The target was a Campylobacter toxin of the YafQ family, from a type II toxin-antitoxin system.

Target sequence: MSREILFTKSYKKDIKKYKNKPEILKEINEVINKLARDEVLEPRFFDHQLKGNESEFRECHIKPDLLLKYKKNDVLFILIAVRLGLHSQIF

Starting nanobody, numbered sequentially along the chain: QVQLVESGGGLVQAGGSLRLSCAASGFTISSSFVYWYRQAPGKEREWVAAINTLSGDTRYADSVKGRFTISRDNAKNTVYLQMNSLKPEDTAVYYCNVDRSSSDTPSRFYWGQGTQVTVSA

Every structure and outcome here came from computational prediction, and none was measured in a lab.

## Mutant 1: S103A

We began with S103A in CDR3, and this binder was predicted to bind more strongly than the starting design. Alanine gave up serine's side-chain hydrogen bond to the target's Asp65, but kept the backbone bond to Asp65 and the contact with Leu66. Its backbone also reached the target's Tyr18, while the binder's Pro106 met the target's Ile24. A methyl group may suit the neighboring leucine better than a hydroxyl. This became the working design.

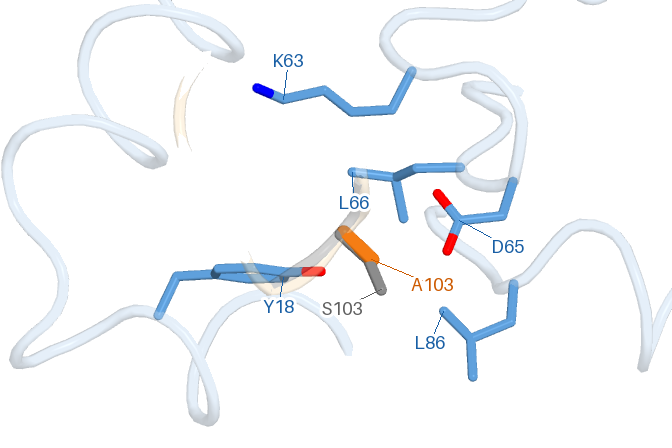
S103A, with the old side chain in gray, the new in orange, and target residues Tyr18, Asp65 and Leu66 in blue. Throughout, dashed lines are the polar contacts of just the one model drawn; a bond that most other predictions lack is treated as absent in the text.

## Mutant 2: S102T

For S102T, next door, predicted affinity went down. Serine had only grazed the target's Lys63 and Asp65. Threonine added a backbone hydrogen bond to Lys63, but the newly won contacts with Tyr18 and Ile24 disappeared, perhaps because its branched side chain shifted the loop. We kept serine.

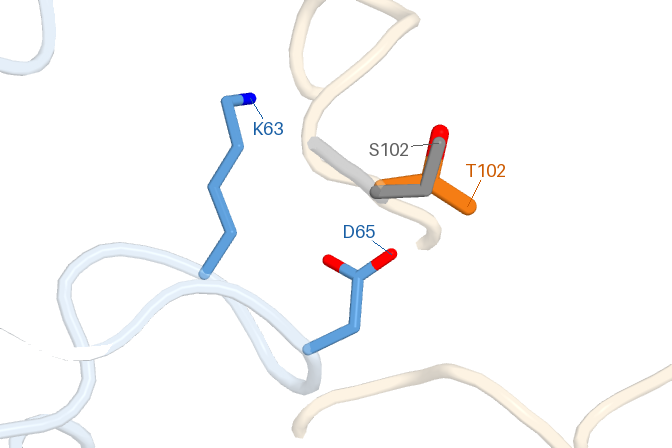
S102T beside the target's Lys63 and Asp65.

## Mutant 3: Y35Q, R59K, S102T

In this binder, Y35Q, R59K and S102T together boosted predicted binding. In CDR1, glutamine lay against the target's Arg44, as tyrosine had. In CDR2, lysine kept arginine's contact with the target's Phe46 and added Pro43. Thr102 made the same trade as before. Since it had hurt alone, the gain probably came from one or both of the other replacements. All three entered the working design.

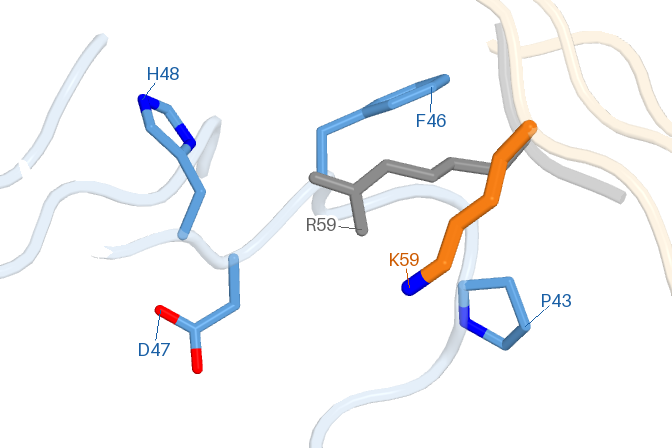
R59K near the target's Pro43, Phe46 and Asp47.

## Mutant 4: L54F, T102S

On this prediction, L54F with T102S would make binding stronger. Like leucine, the phenylalanine in CDR2 rested on the target's Pro64 and Asp65, and a flat ring can stack well on proline. Restoring serine removed position 102's backbone bond to the target's Lys63, while the binder's Ser101 regained a hydrogen bond to that lysine. Either replacement could have helped, and both were carried forward.

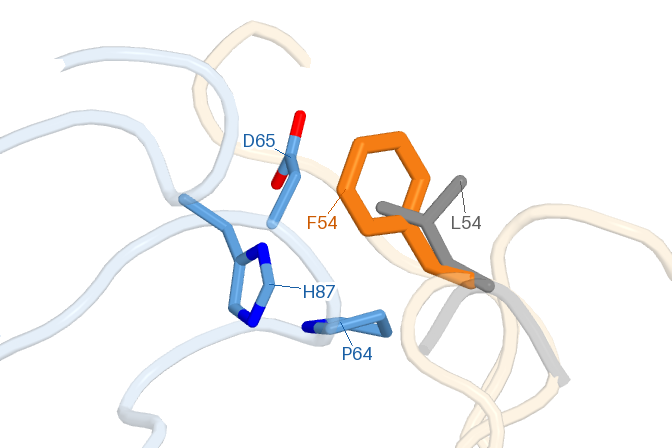
L54F by the target's Pro64, Asp65 and His87.

## Mutant 5: F54H

There was reason to expect that F54H made binding neither stronger nor weaker. Histidine covered the same target residues, Pro64 and Asp65, suggesting that a more polar ring served equally well. The working design kept phenylalanine.

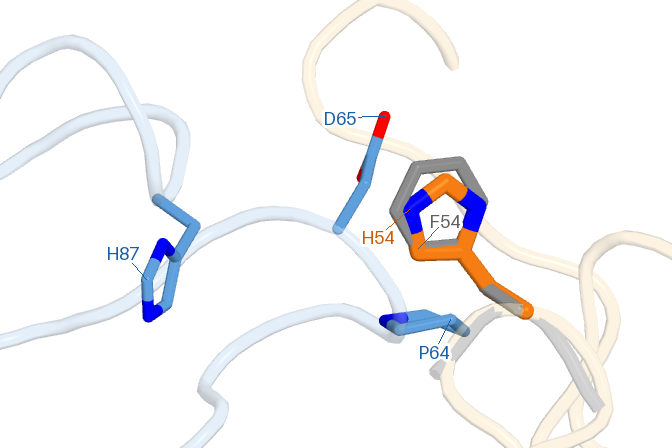
F54H by the target's Pro64, Asp65 and His87.

## Mutant 6: D57V, S102R, F109D

With D57V, S102R and F109D in place, the model had the binder falling far short of the working design. Val57 still touched the target's Phe46, and Arg102 made a backbone bond to Lys63. But Asp109 lost phenylalanine's contact with the target's Arg44, despite their opposite charges. CDR3 also lost its salt bridge to Lys21 and a hydrogen bond to Glu27. The loop may have been unsettled, though no single replacement could be blamed. We kept none.

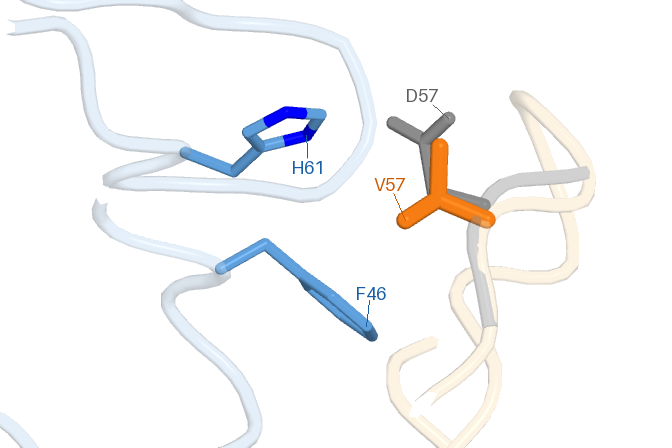
D57V near the target's Phe46 and His61.

## Mutant 7: F33L, I51E, S107V

We evaluated F33L, I51E and S107V, and this binder was predicted to bind far more weakly. The model could not place it reliably, so only the old contacts offered clues. Phe33 in CDR1 had spanned the target's Arg44, Phe46 and His61 through Pro64. Ser107 in CDR3 had hydrogen-bonded to Glu27 and Lys63, which valine's side chain cannot do. Ile51 in CDR2 had hardly met the target, but a charge there might disturb the nanobody's fold. The mutant was dropped.

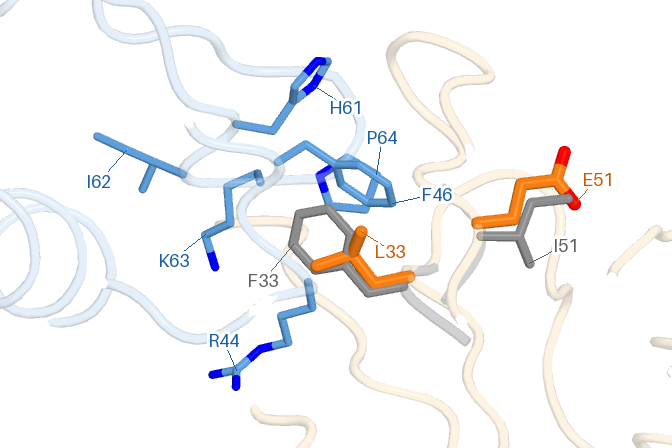
F33L and I51E laid onto the working design's pose, near the target's Phe46 and His61 through Pro64.

## Mutant 8: S32L

For S32L in CDR1, predicted affinity dropped sharply. Serine and leucine alike only brushed the target's Pro64, so the contacts did not explain the result. Serine stayed.

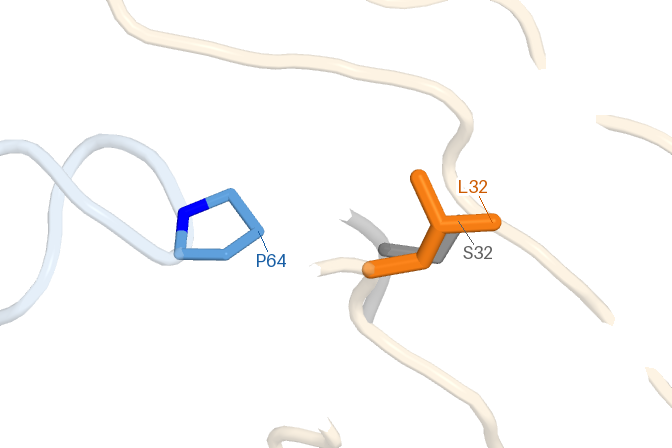
S32L near the target's Pro64.

## Mutant 9: S31V, N52D, D57T

Together, S31V, N52D and D57T greatly reduced predicted binding and left no trustworthy pose. Ser31 had been at the fringe, and Asp57 had leaned on the target's Phe46. Asn52 in CDR2 had done more, touching Phe46 and Pro64 and hydrogen-bonding to His61 and the backbone of Pro64. Aspartate cannot donate a side-chain hydrogen bond to a backbone carbonyl, making N52D a plausible but unproven cause. None was retained.

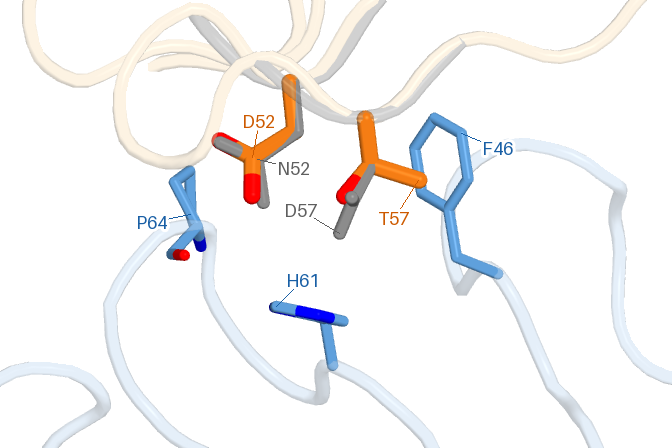
N52D and D57T laid onto the working design's pose, with the target's Phe46, His61 and Pro64.

## Mutant 10: F33I, S107D, F109L

On this prediction, F33I, S107D and F109L would make binding much weaker. Again the binder's placement was uncertain. The mutant removed both phenylalanine rings that had lain against the target's Arg44, and put an acid where serine had bonded to Glu27. Any of these could have mattered, and the working design stood.

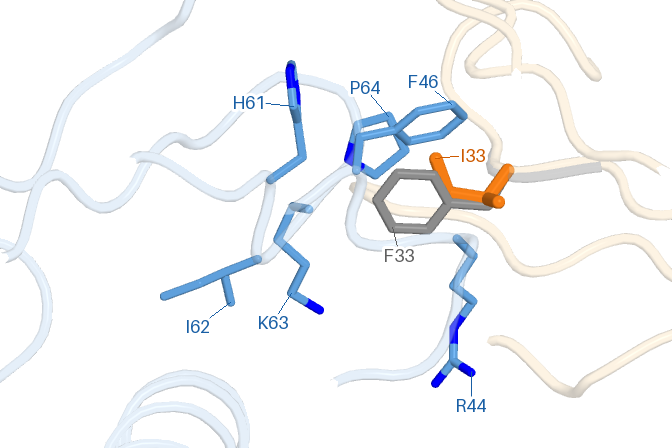
F33I laid onto the working design's pose, among the target's Arg44, Phe46 and His61 through Pro64.

## Mutant 11: D57L, S107D

There was reason to expect that D57L with S107D made binding far weaker. Leu57 kept the contact with the target's Phe46 and added His61. Asp107 formed a salt bridge with the target's Lys63, but also sat close to the negatively charged Glu27. Serine's neutral hydroxyl had bonded to both, so repulsion seemed the likeliest explanation, although D57L was not tested alone. We discarded both.

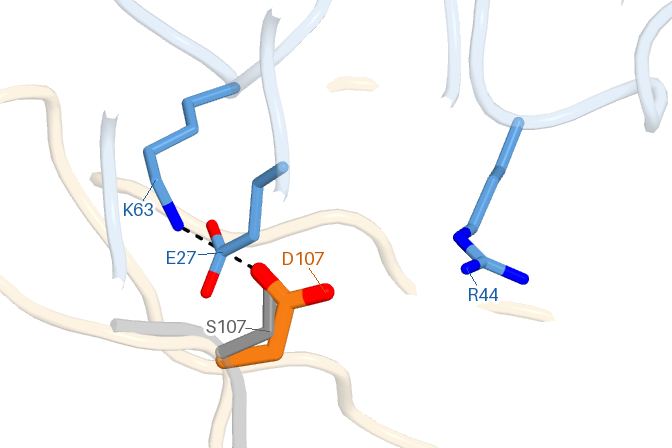
S107D with the target's Glu27, Arg44 and Lys63.

## Mutant 12: D104Y

With D104Y in CDR3, the modelled binder appeared to match the working design. The salt bridge to the target's Lys21 gave way to a contact with Leu86. Either the new packing offset the loss, or neither interaction contributed much. Aspartate remained.

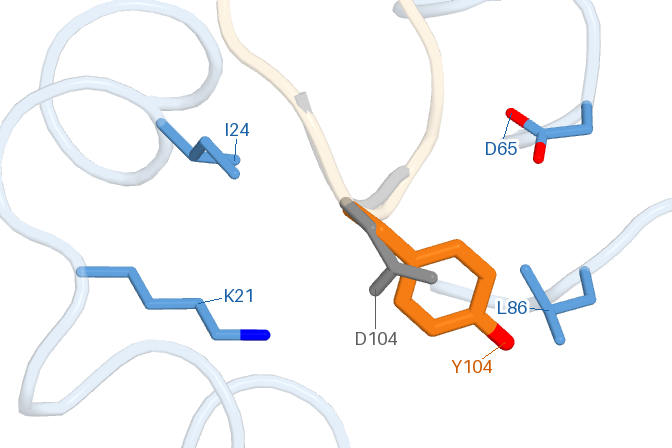
D104Y near the target's Lys21 and Leu86.

## Mutant 13: D99Y

We evaluated D99Y, also in CDR3, and this binder was predicted to bind more weakly than the working design. Aspartate had formed a salt bridge with the target's Arg44. Tyrosine lay against that arginine and hydrogen-bonded to it, but the binder's Phe109 lost its own contact there. New bonds elsewhere, including a salt bridge from the binder's Arg108 to the target's Glu23, apparently did not compensate. We kept aspartate.

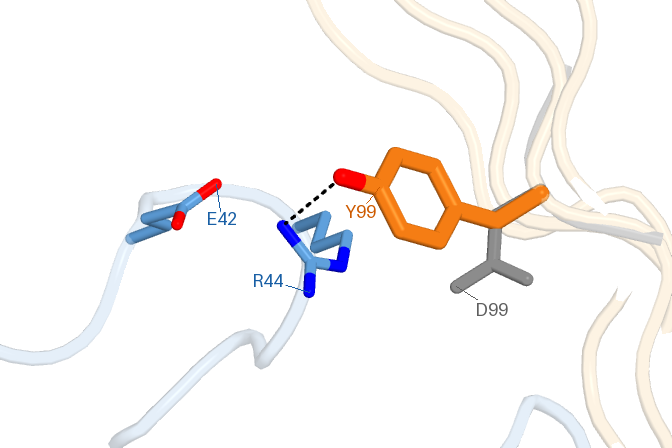
D99Y near the target's Glu42 and Arg44.

## Mutant 14: F33V

For F33V, predicted affinity fell steeply. Valine still reached the target's Arg44 and Phe46, but lost the whole stretch from His61 to Pro64, and the binder's Gln35 slipped off Arg44. This lone replacement suggested that the site needed phenylalanine's reach, consistent with the earlier leucine and isoleucine mutants. Phe33 stayed.

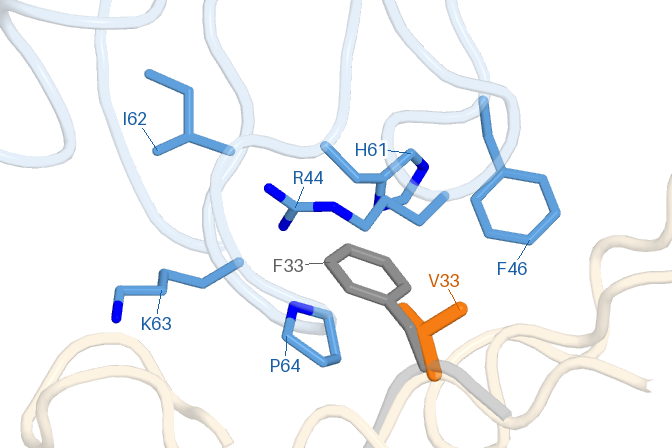
F33V among the target's Arg44, Phe46 and His61 through Pro64.

## Mutant 15: Q35Y, S102T

In this binder, Q35Y and S102T reduced predicted binding severely. Tyrosine touched the target's Arg44 just as glutamine had, and threonine, like serine, only skimmed Lys63 and Asp65. The contacts offered little explanation. The result fitted a preference for Gln35, but S102T had already hurt alone. Neither was kept.

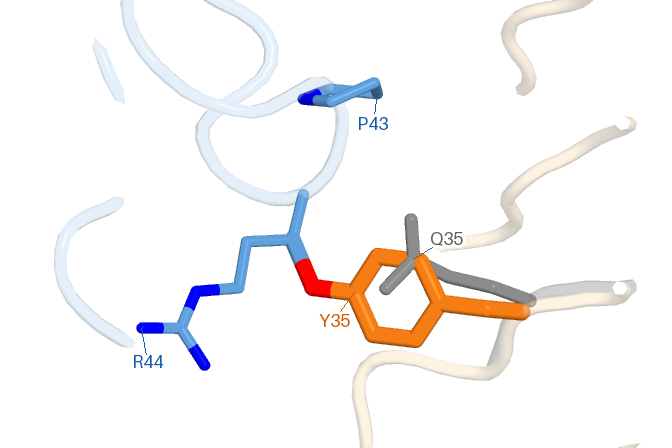
Q35Y beside the target's Pro43 and Arg44.

## Mutant 16: I51L, S101R

On this prediction, I51L with S101R would make binding far weaker. Position 51 remained at the margin of the target's Phe46. In CDR3, arginine lost serine's hydrogen bond to the target's Lys63. It lay against Lys63 and Pro64, bringing positive charge close to both Lys63 and Arg44. Repulsion was the probable cause, though I51L may have contributed. Both were set aside.

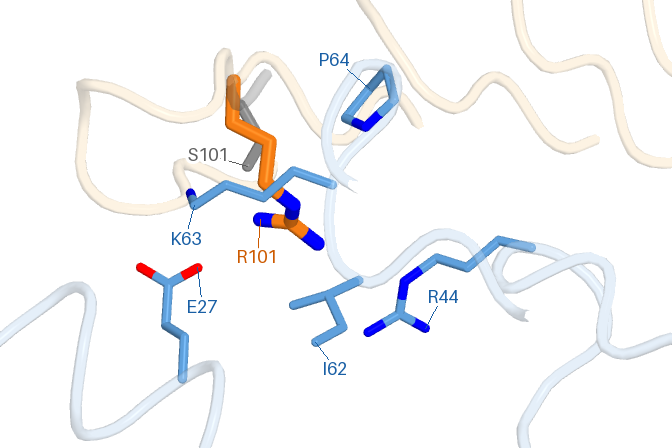
S101R near the target's Arg44, Lys63 and Pro64.

## What this target wants

The best design was mutant 4, carrying Y35Q, L54F, R59K and S103A. It was predicted to bind far better than the starting nanobody, with a confidently modelled interface.

Final sequence: QVQLVESGGGLVQAGGSLRLSCAASGFTISSSFVQWYRQAPGKEREWVAAINTFSGDTKYADSVKGRFTISRDNAKNTVYLQMNSLKPEDTAVYYCNVDRSSADTPSRFYWGQGTQVTVSA

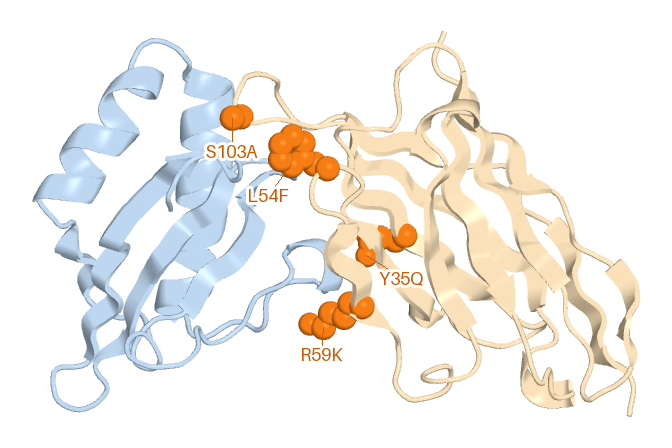
The final complex, with the target in pale blue, the binder in pale orange and the side chains that differ from the start as orange spheres.

The predictions favored a large aromatic at binder position 33, spanning the target's Arg44, Phe46 and His61 through Pro64. Around Arg44 they favored the acidic Asp99, accompanied by Gln35 and Phe109. The best CDR2 had Asn52 bonding to the target's His61 and Pro64, a ring at 54, and Asp57 and Lys59 against Phe46, although the support for these came from combined replacements.

In CDR3, the predictions favored small, neutral side chains: alanine at 103 against the target's Leu66, serine at 102, and serines at 101 and 107 to hydrogen-bond with Lys63 and, for Ser107, Glu27. Position 104 accepted either aspartate or tyrosine. They argued against shrinking Phe33 or putting leucine at 32 and, less directly, against a positive charge at 101 or a negative one at 107, where the target already presented the same charge.